Client: The target is the bacterial arsenate-mycothiol transferase ArsC1: MNKPSVLFVCVKNGGKSQMAAGLMRKAAGDEVEVHSAGTKPGAAVNALSAQSLLEVGVDITAETPKAIDPQLVRGVDVVVTLGREAHVDPVPGTRFENWDTDEPSERGIDGIERMRLVRDDIAARVAQLAAQLTTPSTPEN

The starting minibinder is: DEEEEEEEKRKEIIRFLLKNVENIKNKRIRRSLRNILEEVLKGEEEFEDEEDYYYLYLFVHNVFKKEGVFKGSFEEFLKAIENLDDDFGKYIKQ

Backbone model:
Amino acid sequence: MNKPSVLFVCVKNGGKSQMAAGLMRKAAGDEVEVHSAGTKPGAAVNALSAQSLLEVGVDITAETPKAIDPQLVRGVDVVVTLGREAHVDPVPGTRFENWDTDEPSERGIDGIERMRLVRDDIAARVAQLAAQLTTPSTPEN
Amino acid sequence: DEEEEEEEKRKEIIRFLLKNVENIKNKRIRRSLRNILEEVLKGEEEFEDEEDYYYLYLFVHNVFKKEGVFKGSFEEFLKAIENLDDDFGKYIKQ
């Protein structure tokens, strides 16, 4: 059986997509091949994103924002865009999902509190995807 | 005015932390943390209140402890960075 694979994409690859990738590595371990990228990668991982993940035992300190590799888009089982601003052109054979993740700043929540809420929203979505990707195929008659 | 003094103090602390990042031996962690702190210094991340900086310093403390740059408690770390303590290196030799 081929190992399932996912590419998480946001704009900068410093926050949401790095958080999703880190949380998937925790949820699925070696059962899922995990990647992340940005449509317009920034210079660094977001500090409060990294701190919020440390609070739940996930360490993304060594990660670096990176651009989308078109071969990965064609090769992974699923591409997940986080938020409404990141766009990846669909390709045949690859499943595409968009997660319109919570944005607490729209209700006046900022800083580490915002990041914890974003983390928890992403964690719930990651848990569902991890279960979906690692569930054995059901035989069809 | 008092806000401006606090902002300048925070920038001094970030510059002090950047100096000590160079003592991290793991090249990948050193580069990443340097980039993270440089983005904070530029104002590319939104840091609005004391709580946000508290968690930034907690993050850096955890990395410095893991990488052997600082061995003290978080309270000792806060004291050292607040004072820009030149004797910061005493914590990296344990």

Consultant: Every structure and binding outcome here is predicted, and none is measured.

Client: What does p.Glu39Asp do to the binder?

Consultant: Predicted binding is much weaker. Glu39, in the binder's second helix, rests against target Ala43, while the mutant has no reliable pose. Aspartate keeps the charge but is one carbon shorter, so reach may matter here.

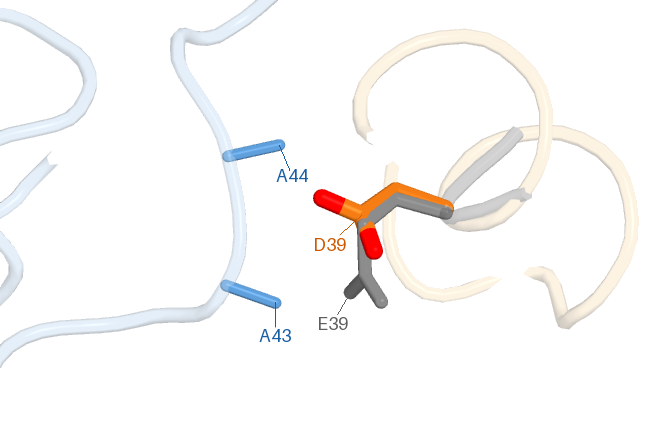
p.Glu39Asp overlaid on the earlier pose, with the old side chain gray, the new one orange, and target Ala43 and Ala44 blue. Only one of the repeated predictions is pictured each time, with dashes for its possible hydrogen bonds; the text counts only contacts that most of the models share.

Client: And p.Asn62Tyr, in the third helix?

Consultant: This also gives much weaker predicted binding. Binder Asn62 only grazes target Gln51 and Leu54, and with tyrosine no convincing complex emerges. The slight original contacts don't explain so large a loss.

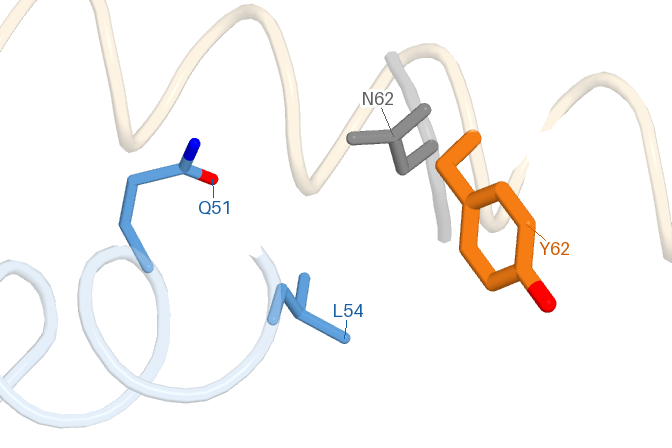
p.Asn62Tyr overlaid on the earlier pose, near target Gln51 and Leu54.

Client: What about p.Ile36Ser?

Consultant: Predicted binding becomes far weaker. Binder Ile36 lies against Val45 and Ala47 of the target, and the mutant cannot be placed with confidence. A small, polar serine probably leaves that nonpolar patch uncovered.

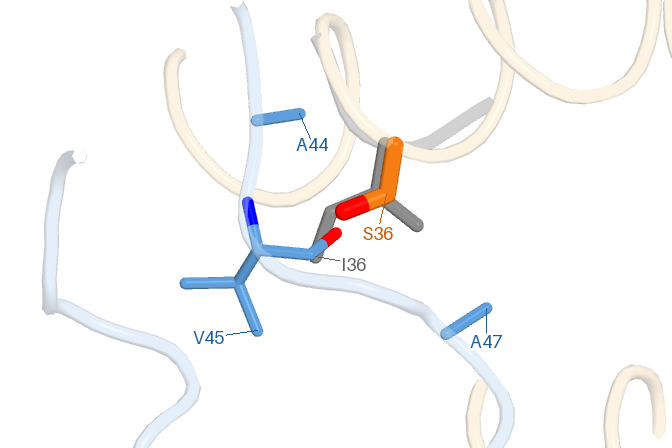
p.Ile36Ser overlaid on the earlier pose, beside target Ala44, Val45 and Ala47.

Client: How does p.Glu51Met fare?

Consultant: Predicted binding is about the same. Glu51, in the binder's third helix, touches target Ile112, whereas methionine finds no lasting partner, so that contact looks dispensable. The starting design remains the template, the sequence each mutant builds on.

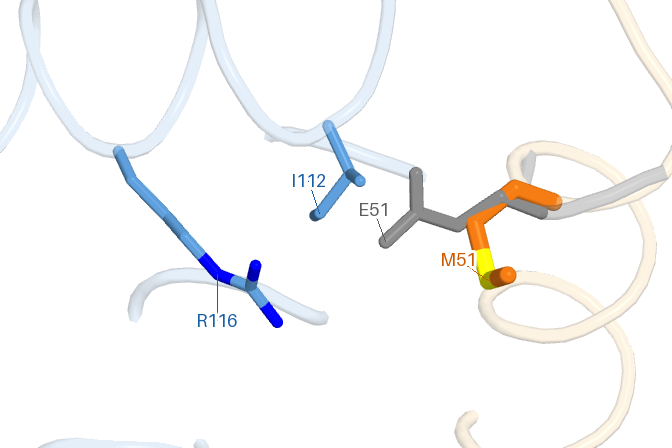
p.Glu51Met with target Ile112 and Arg116.

Client: What happens with p.Glu45Tyr, in the loop between those helices?

Consultant: Predicted binding is weaker. Binder Glu45 only brushes target Val45, Asn46 and Ala47, while tyrosine hydrogen-bonds to the backbone of Val45 and Ala47 and leans on Asn46 and Ala47. However, binder Arg28, Ile29 and Glu51 each lose a contact, so fitting the ring may cost something elsewhere.

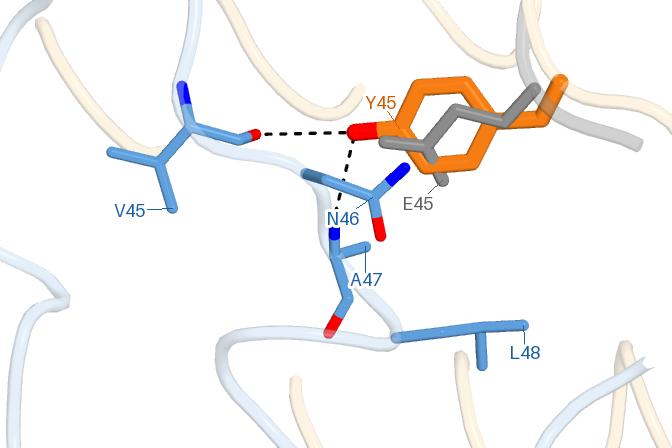
p.Glu45Tyr beside target Val45, Asn46, Ala47 and Leu48.

Client: And p.Glu45Phe?

Consultant: Much weaker predicted binding, with no dependable pose. Phenylalanine has nearly tyrosine's bulk without the hydroxyl, so it presumably brings the same burden and cannot offer the target backbone a side-chain hydrogen bond.

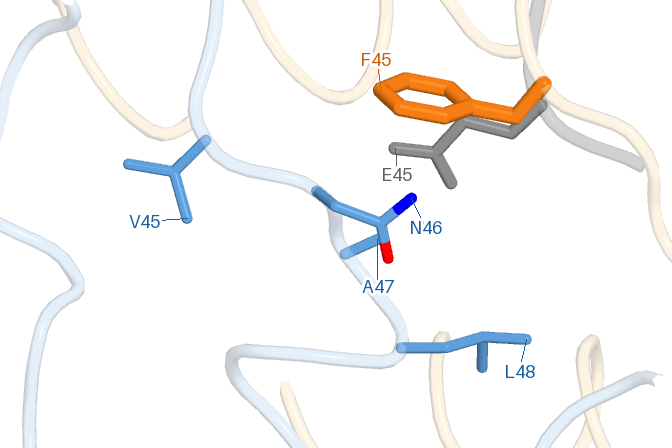
p.Glu45Phe overlaid on the earlier pose, beside target Val45, Asn46, Ala47 and Leu48.

Client: What does p.Ile29Ser do, in the second helix?

Consultant: It makes predicted binding much weaker. Binder Ile29 sits against target Thr61 and Ala62, but serine hardly reaches Ala62, and binder Phe59 loses touch with target Thr61 too. Serine may be too small to support this patch.

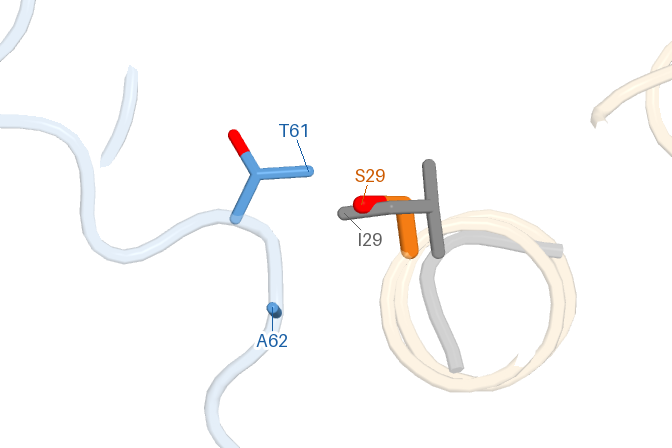
p.Ile29Ser near target Thr61 and Ala62.

Client: And p.Ile29Val?

Consultant: Predicted binding is stronger, and this mutant becomes the template. Valine keeps the contact with target Ala62 and gives up Thr61, so a compact, branched side chain may fit better. Binder Asn35 gains a hydrogen bond to the target's Ala43 backbone, but so it does in the serine mutant, so that bond alone cannot explain the gain.

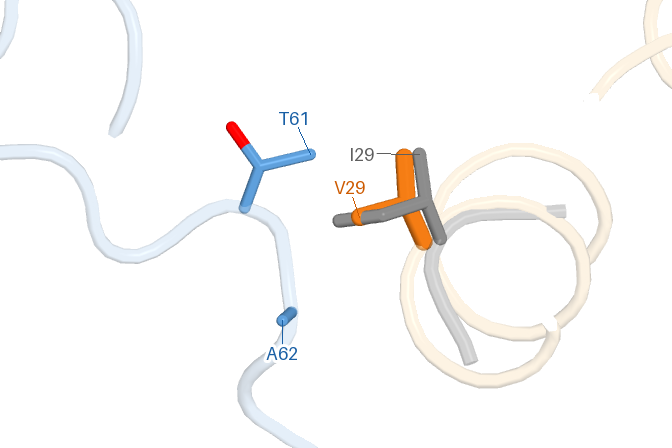
p.Ile29Val near target Thr61 and Ala62.

Client: Does p.Asp87Asn matter?

Consultant: Predicted binding is essentially unchanged. Neither residue at this binder loop position holds a contact with the target, which may be why the charge makes little difference.

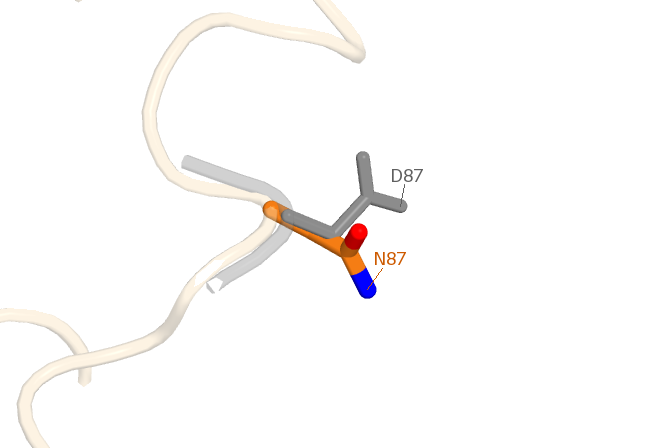
p.Asp87Asn, with no target residue close enough to show.

Client: What about p.Asn35Glu, in the second helix?

Consultant: Predicted binding turns far weaker, and the pose is uncertain. Binder Asn35 hydrogen-bonds to the backbone of target Ala43 and rests on Ala44. Glutamate is longer, charged and unable to donate a hydrogen bond, any of which could spoil that fit.

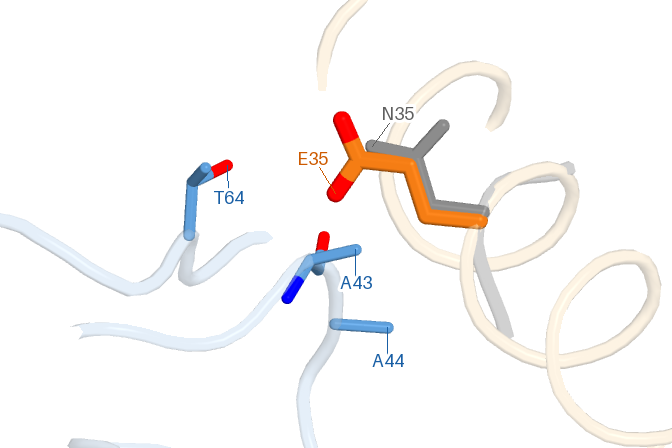
p.Asn35Glu overlaid on the earlier pose, near target Ala43, Ala44 and Thr64.

Client: And p.Asn35Ile?

Consultant: Here predicted binding is weaker. Isoleucine touches both target alanines but drops the hydrogen bond, and binder Ser32 and Ile36 lose contacts as well. Together, the two mutants suggest this site prefers a neutral, polar side chain.

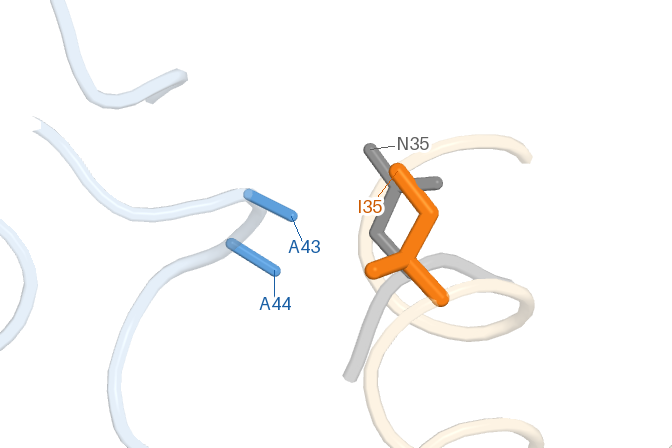
p.Asn35Ile against target Ala43 and Ala44.

Client: How does p.Leu58Ile turn out?

Consultant: Weaker predicted binding results. Leu58, in the binder's third helix, presses against target Gln51, which isoleucine scarcely touches. The two are equally large, so branching closer to the backbone is the likely problem.

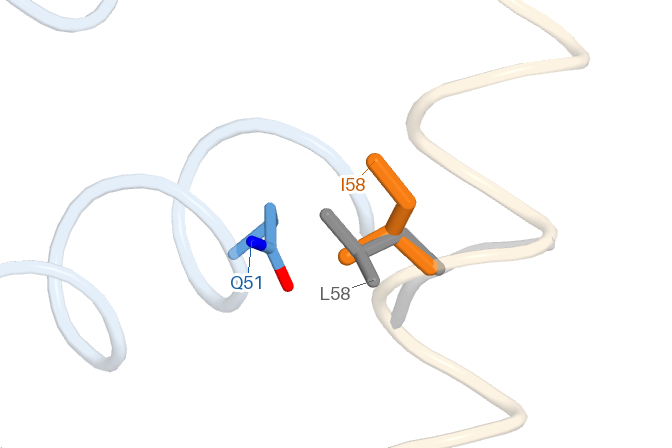
p.Leu58Ile beside target Gln51.

Client: What about p.Lys66Arg, further along that helix?

Consultant: Predicted binding holds about level. Binder Lys66 and its arginine replacement both form a salt bridge with target Asp59, so either positive group seems to serve.

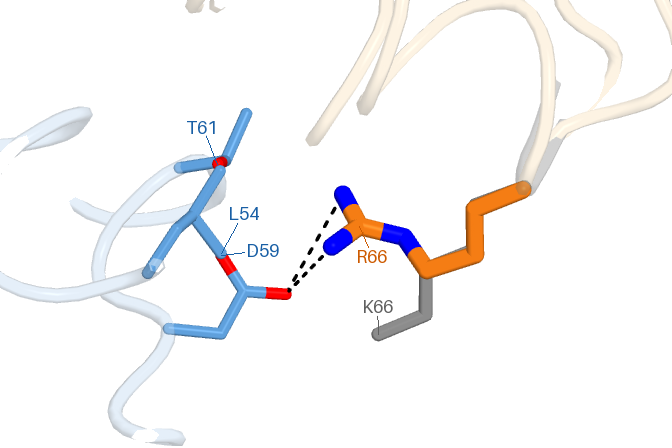
p.Lys66Arg with target Leu54, Asp59 and Thr61.

Client: And p.Val29Thr?

Consultant: There is little change in predicted binding, so the template keeps valine. Valine rests on target Ala62, while threonine only skims Thr61 and Ala62. Threonine shares valine's branched shape and serine doesn't, suggesting that shape matters more here than polarity.

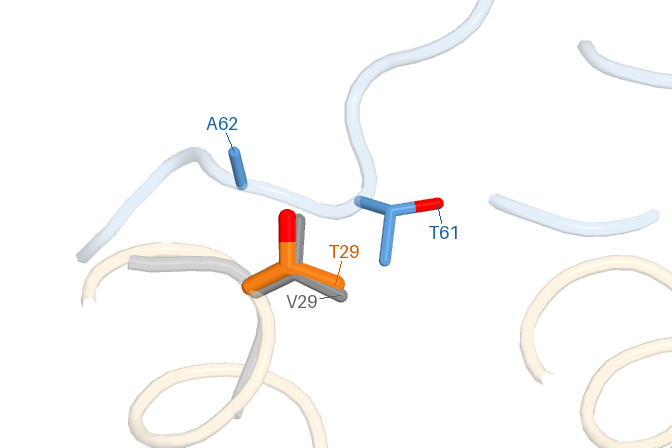
p.Val29Thr near target Thr61 and Ala62.

Client: What does p.Lys66Leu do?

Consultant: Predicted binding is much weaker. The salt bridge to target Asp59 disappears, leucine finds no stable contact, and the binder shifts, with its Phe47 leaving target Leu48. Since arginine is tolerated, the charge pair probably helps hold the binder in position.

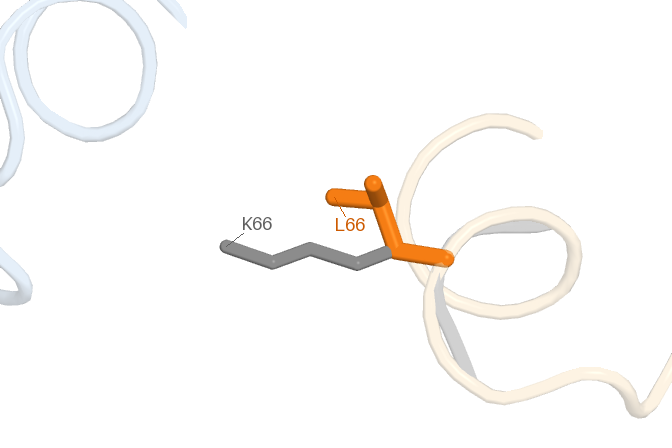
p.Lys66Leu, with the old binder overlaid on the new pose and no target residue close enough to show.

Client: How about p.Tyr55Ile, in the third helix?

Consultant: Predicted binding stays much as it is. Binder Tyr55 lies against target Gln51 and Ile112; isoleucine keeps both and adds Leu48, while binder Phe59 loses its backbone hydrogen bond to target Gln51. Nonpolar bulk appears sufficient, without the ring.

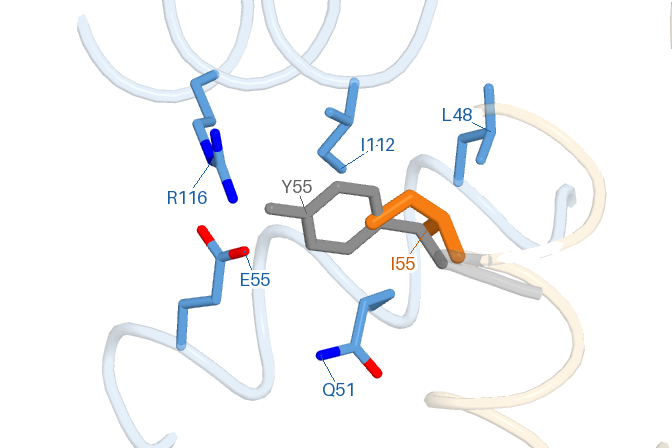
p.Tyr55Ile among target Leu48, Gln51, Glu55, Ile112 and Arg116.

Client: And p.Ser32Lys, in the second helix?

Consultant: Predicted binding is far weaker, with no trustworthy pose. Binder Ser32 nestles against target Ala62 and hydrogen-bonds to the backbone of Thr61 and Glu63. So close an approach probably leaves no room for lysine.

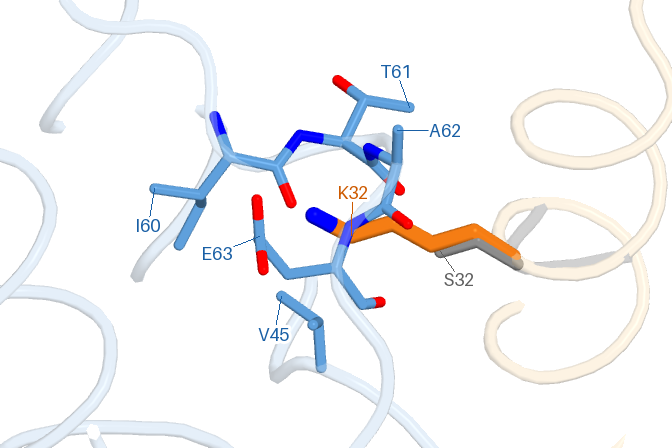
p.Ser32Lys overlaid on the earlier pose, near target Val45, Thr61, Ala62 and Glu63.

Client: What comes of p.Glu45Gln?

Consultant: Stronger predicted binding, making this the new template. In the preceding template, binder Glu45 hydrogen-bonds to target Asn46. Glutamine rests on Asn46 and bonds to the backbone of target Val45 and Ala47. Binder Glu39 also gains bonds to the backbone of target Ala43 and Ala44, and binder Ile36 reaches Ala44. Tyrosine bonds to the same two residues as glutamine, so the advantage may lie in a slim amide that both donates and accepts without crowding.

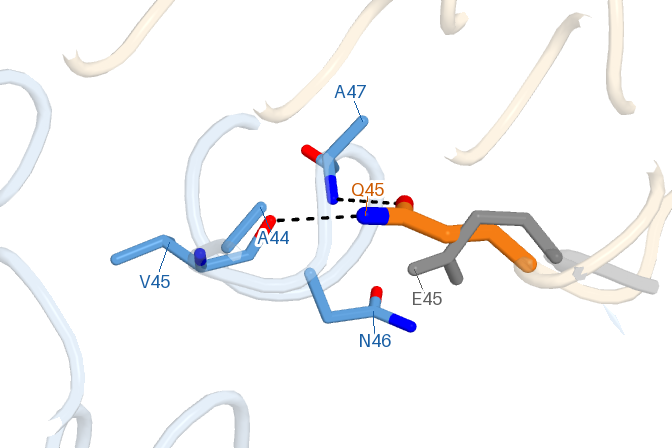
p.Glu45Gln beside target Ala44, Val45, Asn46 and Ala47.

Client: What does p.Asn62Tyr do on this template?

Consultant: Predicted binding is about the same, so asparagine stays. Binder Asn62 now hydrogen-bonds to target Gln51 and touches Leu54. Tyrosine instead bonds to target Asp59 and contacts Leu54, Asp59 and Thr61, with gains and losses elsewhere. The same mutation is very costly in the starting design, so its effect evidently depends on the surrounding sequence.

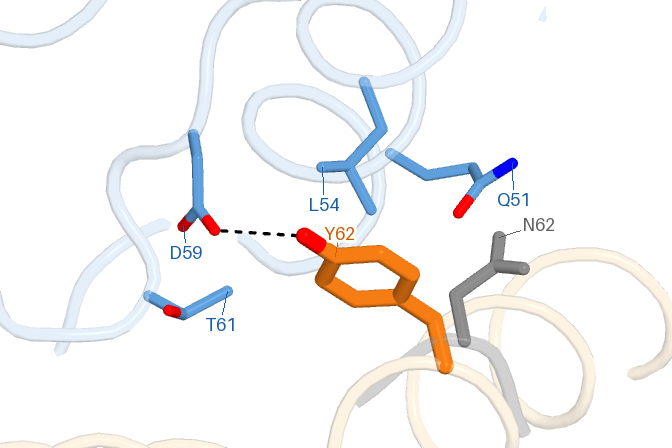
p.Asn62Tyr among target Gln51, Leu54, Asp59 and Thr61.

Client: Which design is best overall?

Consultant: The one carrying p.Ile29Val/p.Glu45Gln, with stronger predicted binding than the start and a confidently modelled interface. Its sequence is: DEEEEEEEKRKEIIRFLLKNVENIKNKRVRRSLRNILEEVLKGEQEFEDEEDYYYLYLFVHNVFKKEGVFKGSFEEFLKAIENLDDDFGKYIKQ

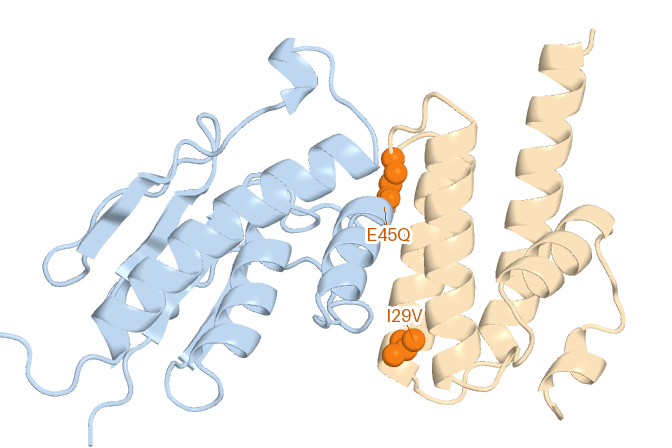
The final complex, with the target pale blue, the binder pale orange and the mutated side chains as orange spheres.

Client: What does this target want from a binder?

Consultant: The predictions favor close-fitting side chains along two target loops. Against the target's Thr61 to Glu63, they favor a compact, branched residue at binder position 29 and a small hydrogen-bonding serine at 32. Along the target's Ala43 to Ala47, they favor neutral amides at binder positions 35 and 45, nonpolar isoleucine at 36, and glutamate's reach at 39.

On the binder's third helix, they favor leucine at 58 against target Gln51 and a positive charge at 66 for target Asp59. Binder Phe59 covers target Ala50, Gln51, Leu54 and Thr61, though no mutant tests it. Binder positions 51, 55 and 87 tolerate the changes tried, while tyrosine at 62 depends on context.

The changes to avoid in the binder are serine at 29 or 36, lysine at 32, glutamate or isoleucine at 35, aspartate at 39, aromatic rings at 45, isoleucine at 58 and loss of the charge at 66.